# Learning a Binding Site on an Aeromonas Nucleoside 2-Deoxyribosyltransferase

## The target and its site

The target is nucleoside 2-deoxyribosyltransferase from Aeromonas, an enzyme that moves deoxyribose between nucleobases. The binder is an antibody Fv, a VH paired with a VL, and residues are numbered sequentially along each chain. Every structure and every binding effect described here is computed, not measured.

Target sequence: MKKVFIVVPFNQLVDTQLPRYLVRELLLKREGSLVLNPAVLPLGLEESEYAKICMALLSIAQEVHFLPGWESDRVSRALHAMAQTGEQVIHLDGLVSVSASHVERGCYEQES

Starting binder: VH: EVQLVESGGGLVQPGGSLRLSCAASEFTVSDHVMSWVRQAPGKGLEWVSVIFTSEVTEYADSVKGRFTISRDSSKNTLYLQMNSLRAEDTAVYYCARSLFLYLLEYWGQGTLVTVSS VL: DIQMTQPPSPLFASVGDRVTITCRASQSVYEALAWYQQKPGKAPKLLIYKAKKLQSGVPSRFSGSGSETEFTLTISSLQPDDFATYYCQQNLIDPITFGQGTKVEIK

The site joins helical surface to a loop. On the helices, target residues Glu71, Arg74 and Arg77 supply charge, while Ala78, Ala81 and Met82 offer greasier ground. Arg105 lies in the neighbouring loop. In the starting model, VH Phe52 and Ser54 meet Glu71, VH Glu58 and VL Asp94 pair with target arginines, and VH Leu101 lies against the helix. VL Tyr30 and Leu92 reach Met82.

## The VL edge: first loop and framework

Start with two mutations made together in VL: Glu31 to Lys in CDR-L1 and Tyr49 to Ser in the framework. Would you categorise the pair as affinity-enhancing, affinity-reducing or affinity-neutral? Affinity-enhancing, according to the prediction, so both join the template. Glu31 only grazes target Met82, whereas Lys31 rests against Thr85. Tyr49 has just a glancing contact with Ser101, and Ser49 has no steady one. The pose shifts too, and the side chain of VL Lys50 now hydrogen-bonds to the backbone of Gln84 instead of Thr85. Lysine's long side chain plausibly helps at Thr85, but the two mutations are not separated.

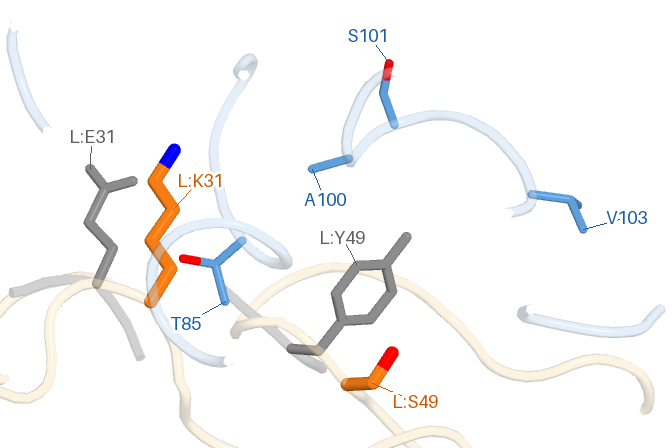
Close-up of VL Glu31 to Lys and Tyr49 to Ser near target residues Thr85, Ala100, Ser101 and Val103, with old side chains gray, new ones orange and the target's residues blue. Here and below, any dashes link polar atoms that lie close in one sampled model; the discussion ignores those that don't recur across predictions.

Next door in CDR-L1, VL Tyr30 touches target Met55 and Met82. Is binding preserved, improved or reduced following Tyr30 to Val? Preserved, the model predicts, and the template keeps Tyr30. Val30 still meets Met82 but gives up Met55. Both side chains can make nonpolar contact with a methionine, which may be why the smaller one costs so little.

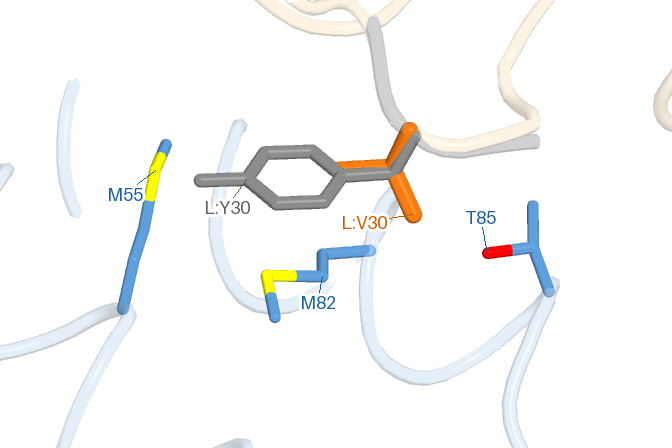
Close-up of VL Tyr30 to Val, with target residues Met55, Met82 and Thr85.

## Charges and the second heavy loop

Now four mutations arrive at once: VH Glu58 to Trp in CDR-H2, VH Glu105 to Tyr in CDR-H3, VL Ala32 to Ser in CDR-L1 and VL Asp94 to Gln in CDR-L3. Is this set harmful or helpful to the complex? Harmful, with a large predicted loss, and the template stands. The modelling finds no trustworthy placement for the variant, so its new contacts can't be read. In the template, Glu58 pairs with target Arg77, and Asp94 with Arg74 and Arg77. Removing two negative charges that face arginines is a likely cause, though the set can't show which mutation matters most.

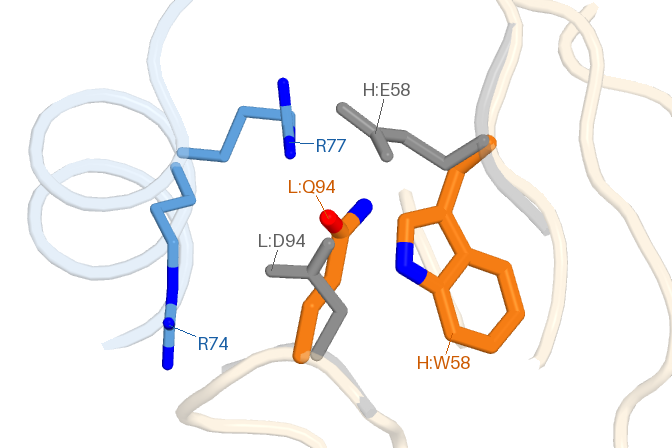
Close-up of VH Glu58 to Trp and VL Asp94 to Gln, the variant laid onto the earlier design's pose, with target residues Arg74 and Arg77.

VH Val56, also in CDR-H2, sits against target Ser72. How does Val56 to Thr look for binding? Unremarkable, with predicted binding about unchanged, so Val56 stays. Thr56 keeps the Ser72 contact. Nearby, Phe52 loses its contact with Glu71 and Ser54 loses a hydrogen bond to it, yet the prediction hardly moves. Threonine is close to valine in size, which fits the small effect.

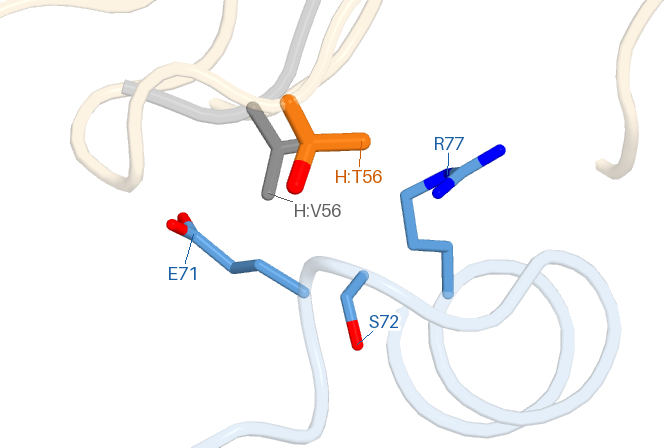
Close-up of VH Val56 to Thr, with target residues Glu71, Ser72 and Arg77.

Move to the far end of CDR-H3, where VH Glu105 has no steady contact with the target. Would you call Glu105 to Arg affinity-enhancing, affinity-reducing or affinity-neutral? Affinity-neutral, by prediction, and the template keeps Glu105. Arg105 of VH finds no steady partner either, so even a full charge reversal probably has little to act on. Small gains appear elsewhere: VH Leu99 forms a backbone hydrogen bond with target Glu109, and VH Phe100 touches Tyr108.

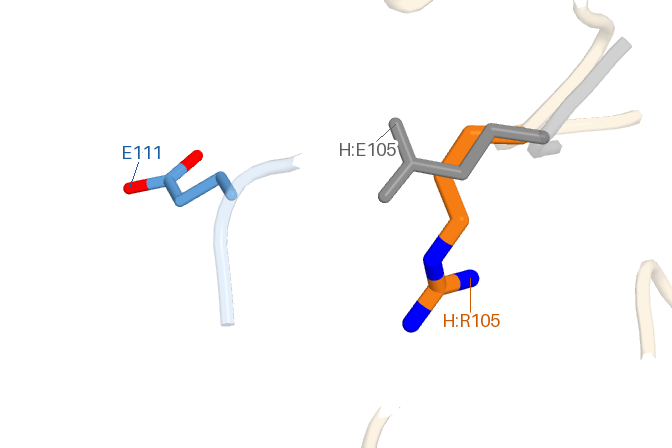
Close-up of VH Glu105 to Arg, with target residue Glu111.

Return to VH position 56 with a larger residue. Is binding preserved, improved or reduced following Val56 to Tyr? Improved, in the model's estimate, and Tyr56 enters the template. It still sits against Ser72. Around it, the backbone of VH Thr53 now hydrogen-bonds to Glu71, Leu99 reaches Glu111 and Phe100 reaches Tyr108. In exchange, VH Glu58 loses its salt bridge with Arg77 and VL Leu92 its contact with Met82. Tyrosine's larger, aromatic side chain with a polar end may suit this spot better than valine or threonine.

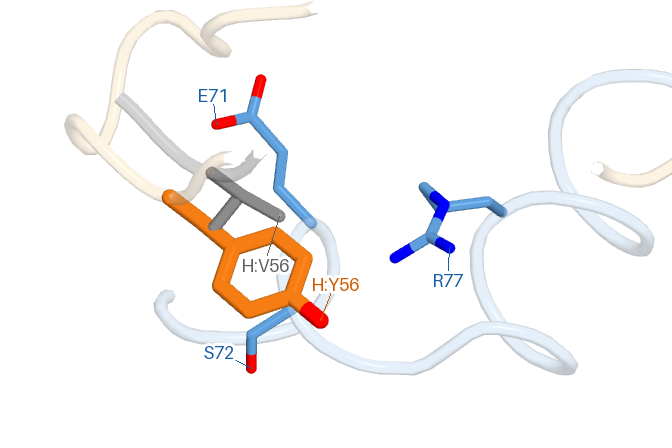
Close-up of VH Val56 to Tyr, with target residues Glu71, Ser72 and Arg77.

## Across the heavy loops and into VL

Four more mutations come together: VH Val33 to Ala in CDR-H1, VH Tyr56 to Thr, VH Tyr102 to Leu in CDR-H3 and VL Ile93 to Val in CDR-L3. Harmful or helpful? Harmful, and the predicted drop is large, so none is kept. Again the variant has no reliable pose. In the template, Val33 touches target Cys107 and Tyr108, Ile93 touches Arg74 and Ala78, and Tyr102 only brushes Arg77. Three of the four mutations shorten a side chain at a working contact, which may loosen the fit, but no single one can be blamed.

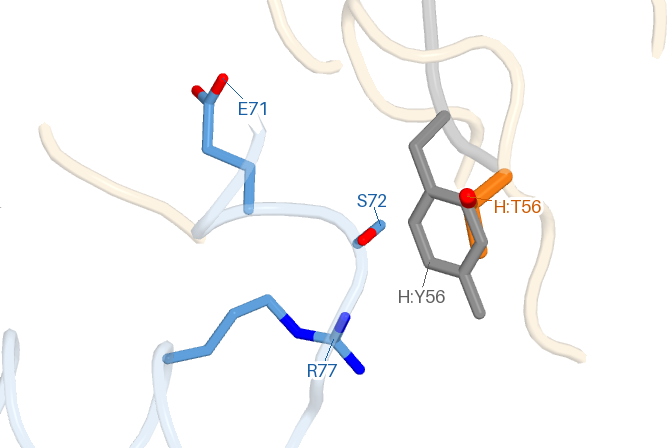
Close-up of VH Tyr56 to Thr, with target residues Glu71, Ser72 and Arg77.

Another foursome follows: VH Thr53 to Val in CDR-H2, VH Leu99 to Arg and Phe100 to Tyr in CDR-H3, and VL Tyr30 to Phe. How does it look for binding? Promising: binding is predicted to improve, and all four join the template. Val53 gives up a side-chain hydrogen bond to Glu71 but keeps the backbone one. Arg99 retains its predecessor's contacts with Tyr108 and Glu111 and adds a salt bridge to Glu111. Tyr100 still meets Gln84 and Tyr108, and Phe30 still covers Met55 and Met82. VL Ser49 also gains a hydrogen bond to Glu111. Placing a positive charge beside Glu111 is the clearest candidate for the gain, though the mutations are untested apart.

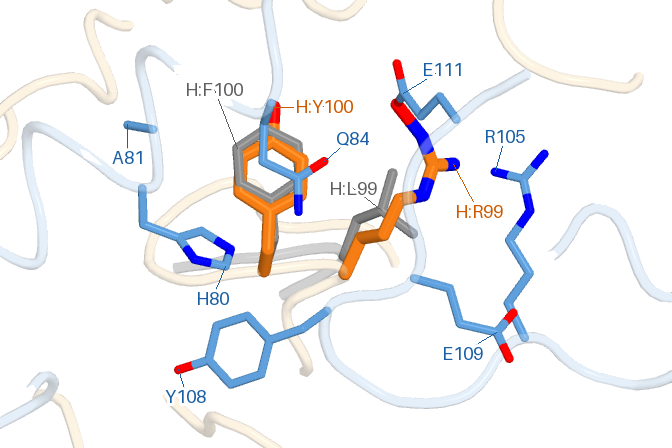
Close-up of VH Leu99 to Arg and Phe100 to Tyr, with target residues His80, Ala81, Gln84, Arg105, Tyr108, Glu109 and Glu111.

## The heavy loops against helix and loop

Consider a pair in CDR-H3: VH Tyr100 to Phe and VH Leu101 to Ala. Affinity-enhancing, affinity-reducing or affinity-neutral? Affinity-reducing, with a far weaker predicted complex, so the template is unchanged. Leu101 lies against target Trp70, Arg77, His80, Ala81 and Tyr108; Ala101 merely grazes Tyr108. Phe100 keeps Gln84 but loses Tyr108, gaining a backbone hydrogen bond with Cys107. The loss of leucine's nonpolar bulk is the stronger suspect, without being isolated.

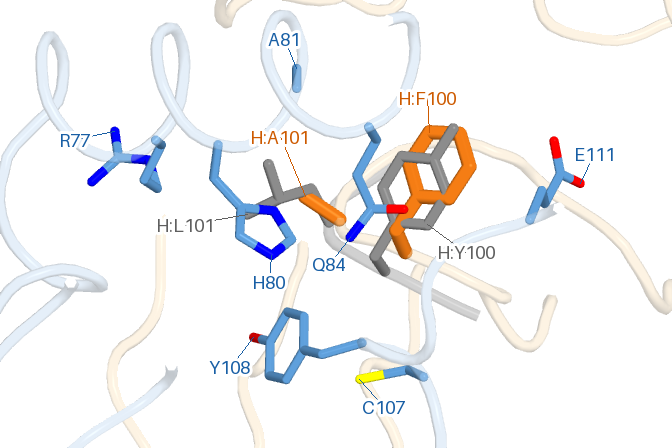
Close-up of VH Tyr100 to Phe and Leu101 to Ala, with target residues Arg77, His80, Ala81, Gln84, Cys107, Tyr108 and Glu111.

Is binding preserved, improved or reduced following VH Val53 to His together with VL Ser49 to Asn? Reduced, and by a wide predicted margin; both are dropped. Locally this is surprising. His53 keeps the backbone hydrogen bond to Glu71 and adds side-chain contact, while Asn49 keeps its bond to Glu111. The losses lie elsewhere: VH Arg99's backbone bond with Tyr108, VL Lys50's salt bridge with Glu111 and VL Leu92's contact with Met82. Both new side chains are larger, so crowding is possible, but the contacts don't settle it.

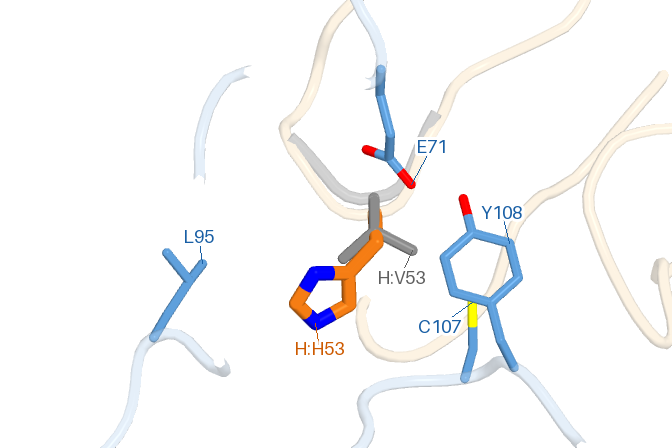
Close-up of VH Val53 to His, with target residues Glu71, Leu95, Cys107 and Tyr108.

A single mutation in CDR-H2 gives a cleaner question. Is VH Phe52 to Trp harmful or helpful? Harmful, with a large predicted loss, so Phe52 remains. Trp52 touches the same residues, Glu71 and Arg77. However, the backbone hydrogen bonds from Val53 to Glu71 and between Arg99 and Tyr108 disappear. The extra size of tryptophan probably disturbs its surroundings.

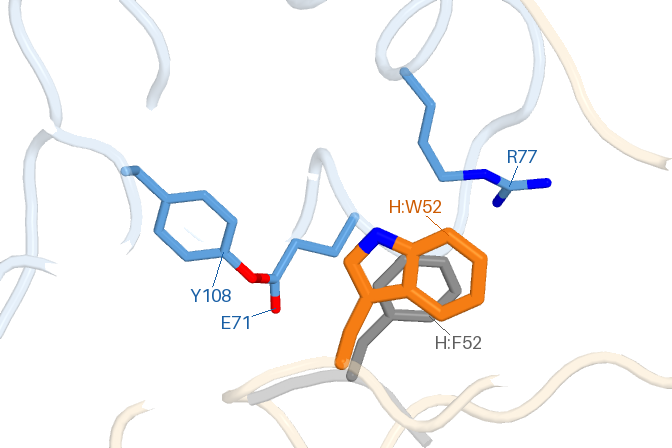
Close-up of VH Phe52 to Trp, with target residues Glu71, Arg77 and Tyr108.

## Both chains together

How do VH Tyr56 to Trp, VH Arg99 to Lys, VL Phe30 to Tyr and VL Leu92 to Asn look as a set? Poor; binding is predicted to deteriorate severely, and the template holds. The pose shifts. Trp56 leaves Ser72 and only skims target Arg30, while the other three new residues have no steady contact. Arg99's salt bridge with Glu111 is gone, as is that of VL Lys50. Lysine keeps the positive charge, so charge alone evidently doesn't secure this placement; which mutation moves the binder is unclear.

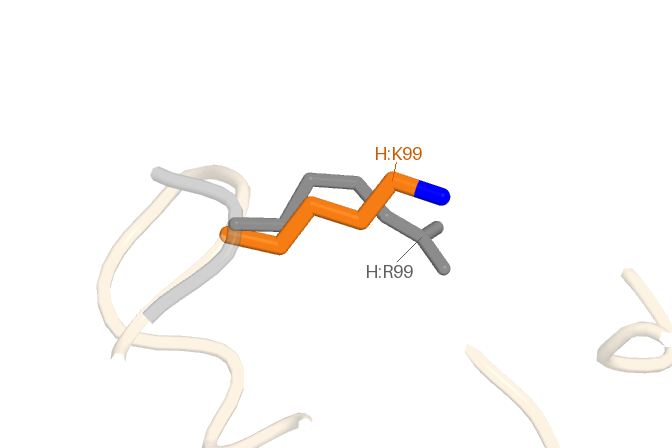
Close-up of VH Arg99 to Lys, the old binder laid onto the new pose, with no target residue near enough to be drawn.

Next, combine VH Phe52 to Leu, VH Leu101 to Tyr, VH Leu103 to Phe and VL Lys31 to Leu. Which category fits? Affinity-reducing, again by a large predicted amount, and nothing carries forward. No dependable pose emerges. The template has Phe52 on Glu71 and Arg77, Leu101 in its broad helix contact, and Lys31 on Thr85; Leu103 only grazes Glu111. Changing the size of side chains at Phe52 and Leu101 may spoil the fit, but the set hides individual effects.

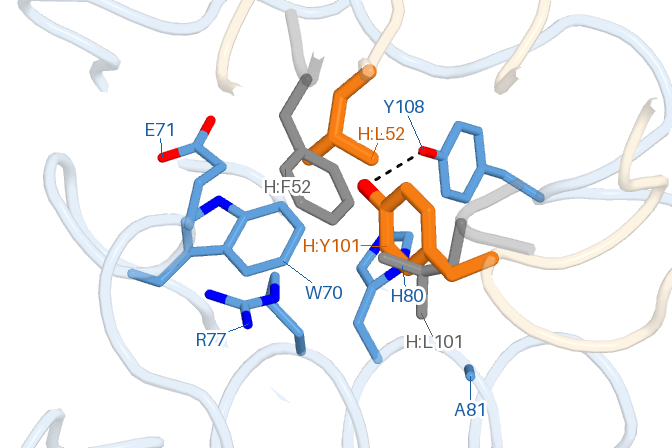
Close-up of VH Phe52 to Leu and Leu101 to Tyr, with target residues Trp70, Glu71, Arg77, His80, Ala81 and Tyr108.

Is binding preserved, improved or reduced following VH Tyr56 to Leu alone? Reduced, the prediction says, plainly but less drastically, and Tyr56 stays. Leu56 still touches Ser72, and VH Glu58 even recovers its salt bridge with Arg77. Leucine lacks tyrosine's aromatic ring and polar hydroxyl, which may matter more here than bulk.

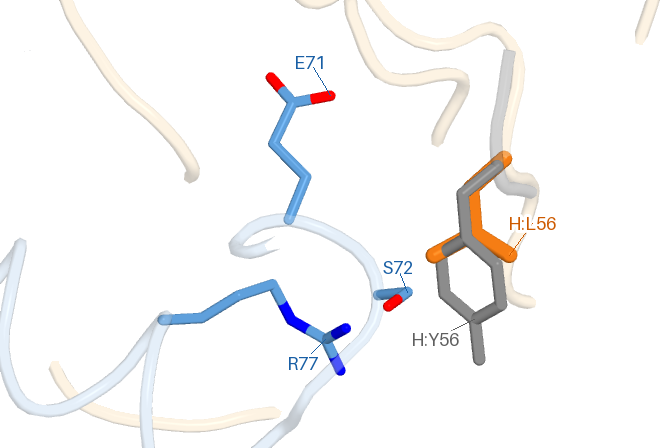
Close-up of VH Tyr56 to Leu, with target residues Glu71, Ser72 and Arg77.

Finally, take VH His32 to Val in CDR-H1 with VL Lys31 to Tyr, Lys50 to Asn in CDR-L2 and Asp94 to Trp. Harmful or helpful? Harmful, with a large predicted loss, so the template survives intact. Val32 loses His32's contacts with Gly106 and Cys107. Tyr31 barely reaches Thr85, Asn50 cannot keep the salt bridge to Glu111, and Trp94 keeps its backbone bond to Arg74 but not the salt bridge with Arg77. VH Glu58 regains Arg77, evidently without compensating. Losing two charge pairs is a reasonable explanation, though a shared one.

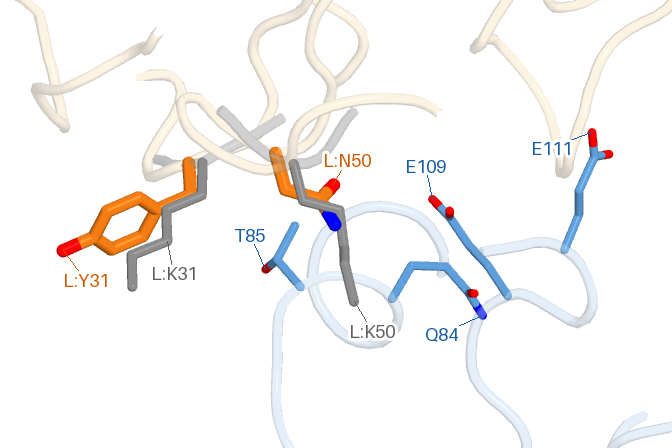
Close-up of VL Lys31 to Tyr and Lys50 to Asn, with target residues Gln84, Thr85, Glu109 and Glu111.

## The finished binder

The best design is the template set by the step that brought in VH Val53, Arg99 and Tyr100 with VL Phe30. It also carries VH Tyr56 and VL Lys31 and Ser49, and is predicted to bind far better than the start.

Final binder: VH: EVQLVESGGGLVQPGGSLRLSCAASEFTVSDHVMSWVRQAPGKGLEWVSVIFVSEYTEYADSVKGRFTISRDSSKNTLYLQMNSLRAEDTAVYYCARSRYLYLLEYWGQGTLVTVSS VL: DIQMTQPPSPLFASVGDRVTITCRASQSVFKALAWYQQKPGKAPKLLISKAKKLQSGVPSRFSGSGSETEFTLTISSLQPDDFATYYCQQNLIDPITFGQGTKVEIK

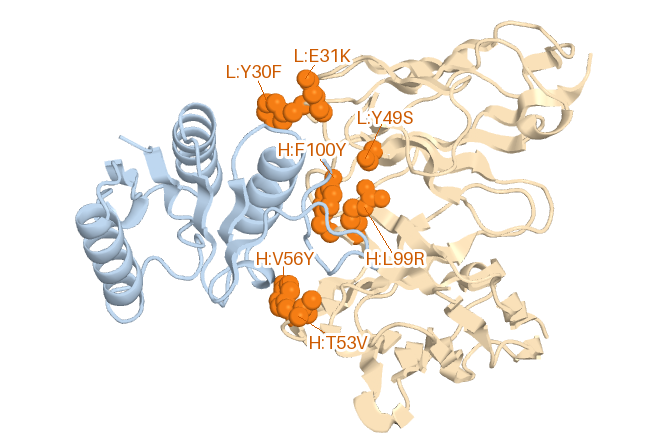
The whole final complex, target pale blue and binder pale orange, with side chains that differ from the start shown as orange spheres.

## What this target wants from a binder

The predictions favor a binder that matches charge at the edges and fits closely in the middle. Against target Glu71 and Arg77, VH 52 favors phenylalanine: tryptophan alone is costly, and leucine appears in a failing set. VH 56 favors tyrosine over valine, threonine or leucine. VH 101 seems to need leucine's nonpolar bulk, though alanine and tyrosine were tried only in company.

Around Glu111, positive charge looks useful from VH Arg99 and VL Lys50; lysine at VH 99 appears in a losing set. Facing Arg74 and Arg77, VL Asp94 looks worth keeping, since both sets that replace it do badly. VH Glu58 is less decisive, as its salt bridge comes and goes without tracking the outcome. VL 30 tolerates valine in place of tyrosine, and VH 105 tolerates charge reversal.

What to avoid, then, is oversized residues at VH 52, loss of the acid at VL 94, and trimming VH 101, with the last two held more loosely because their evidence comes from combined mutations.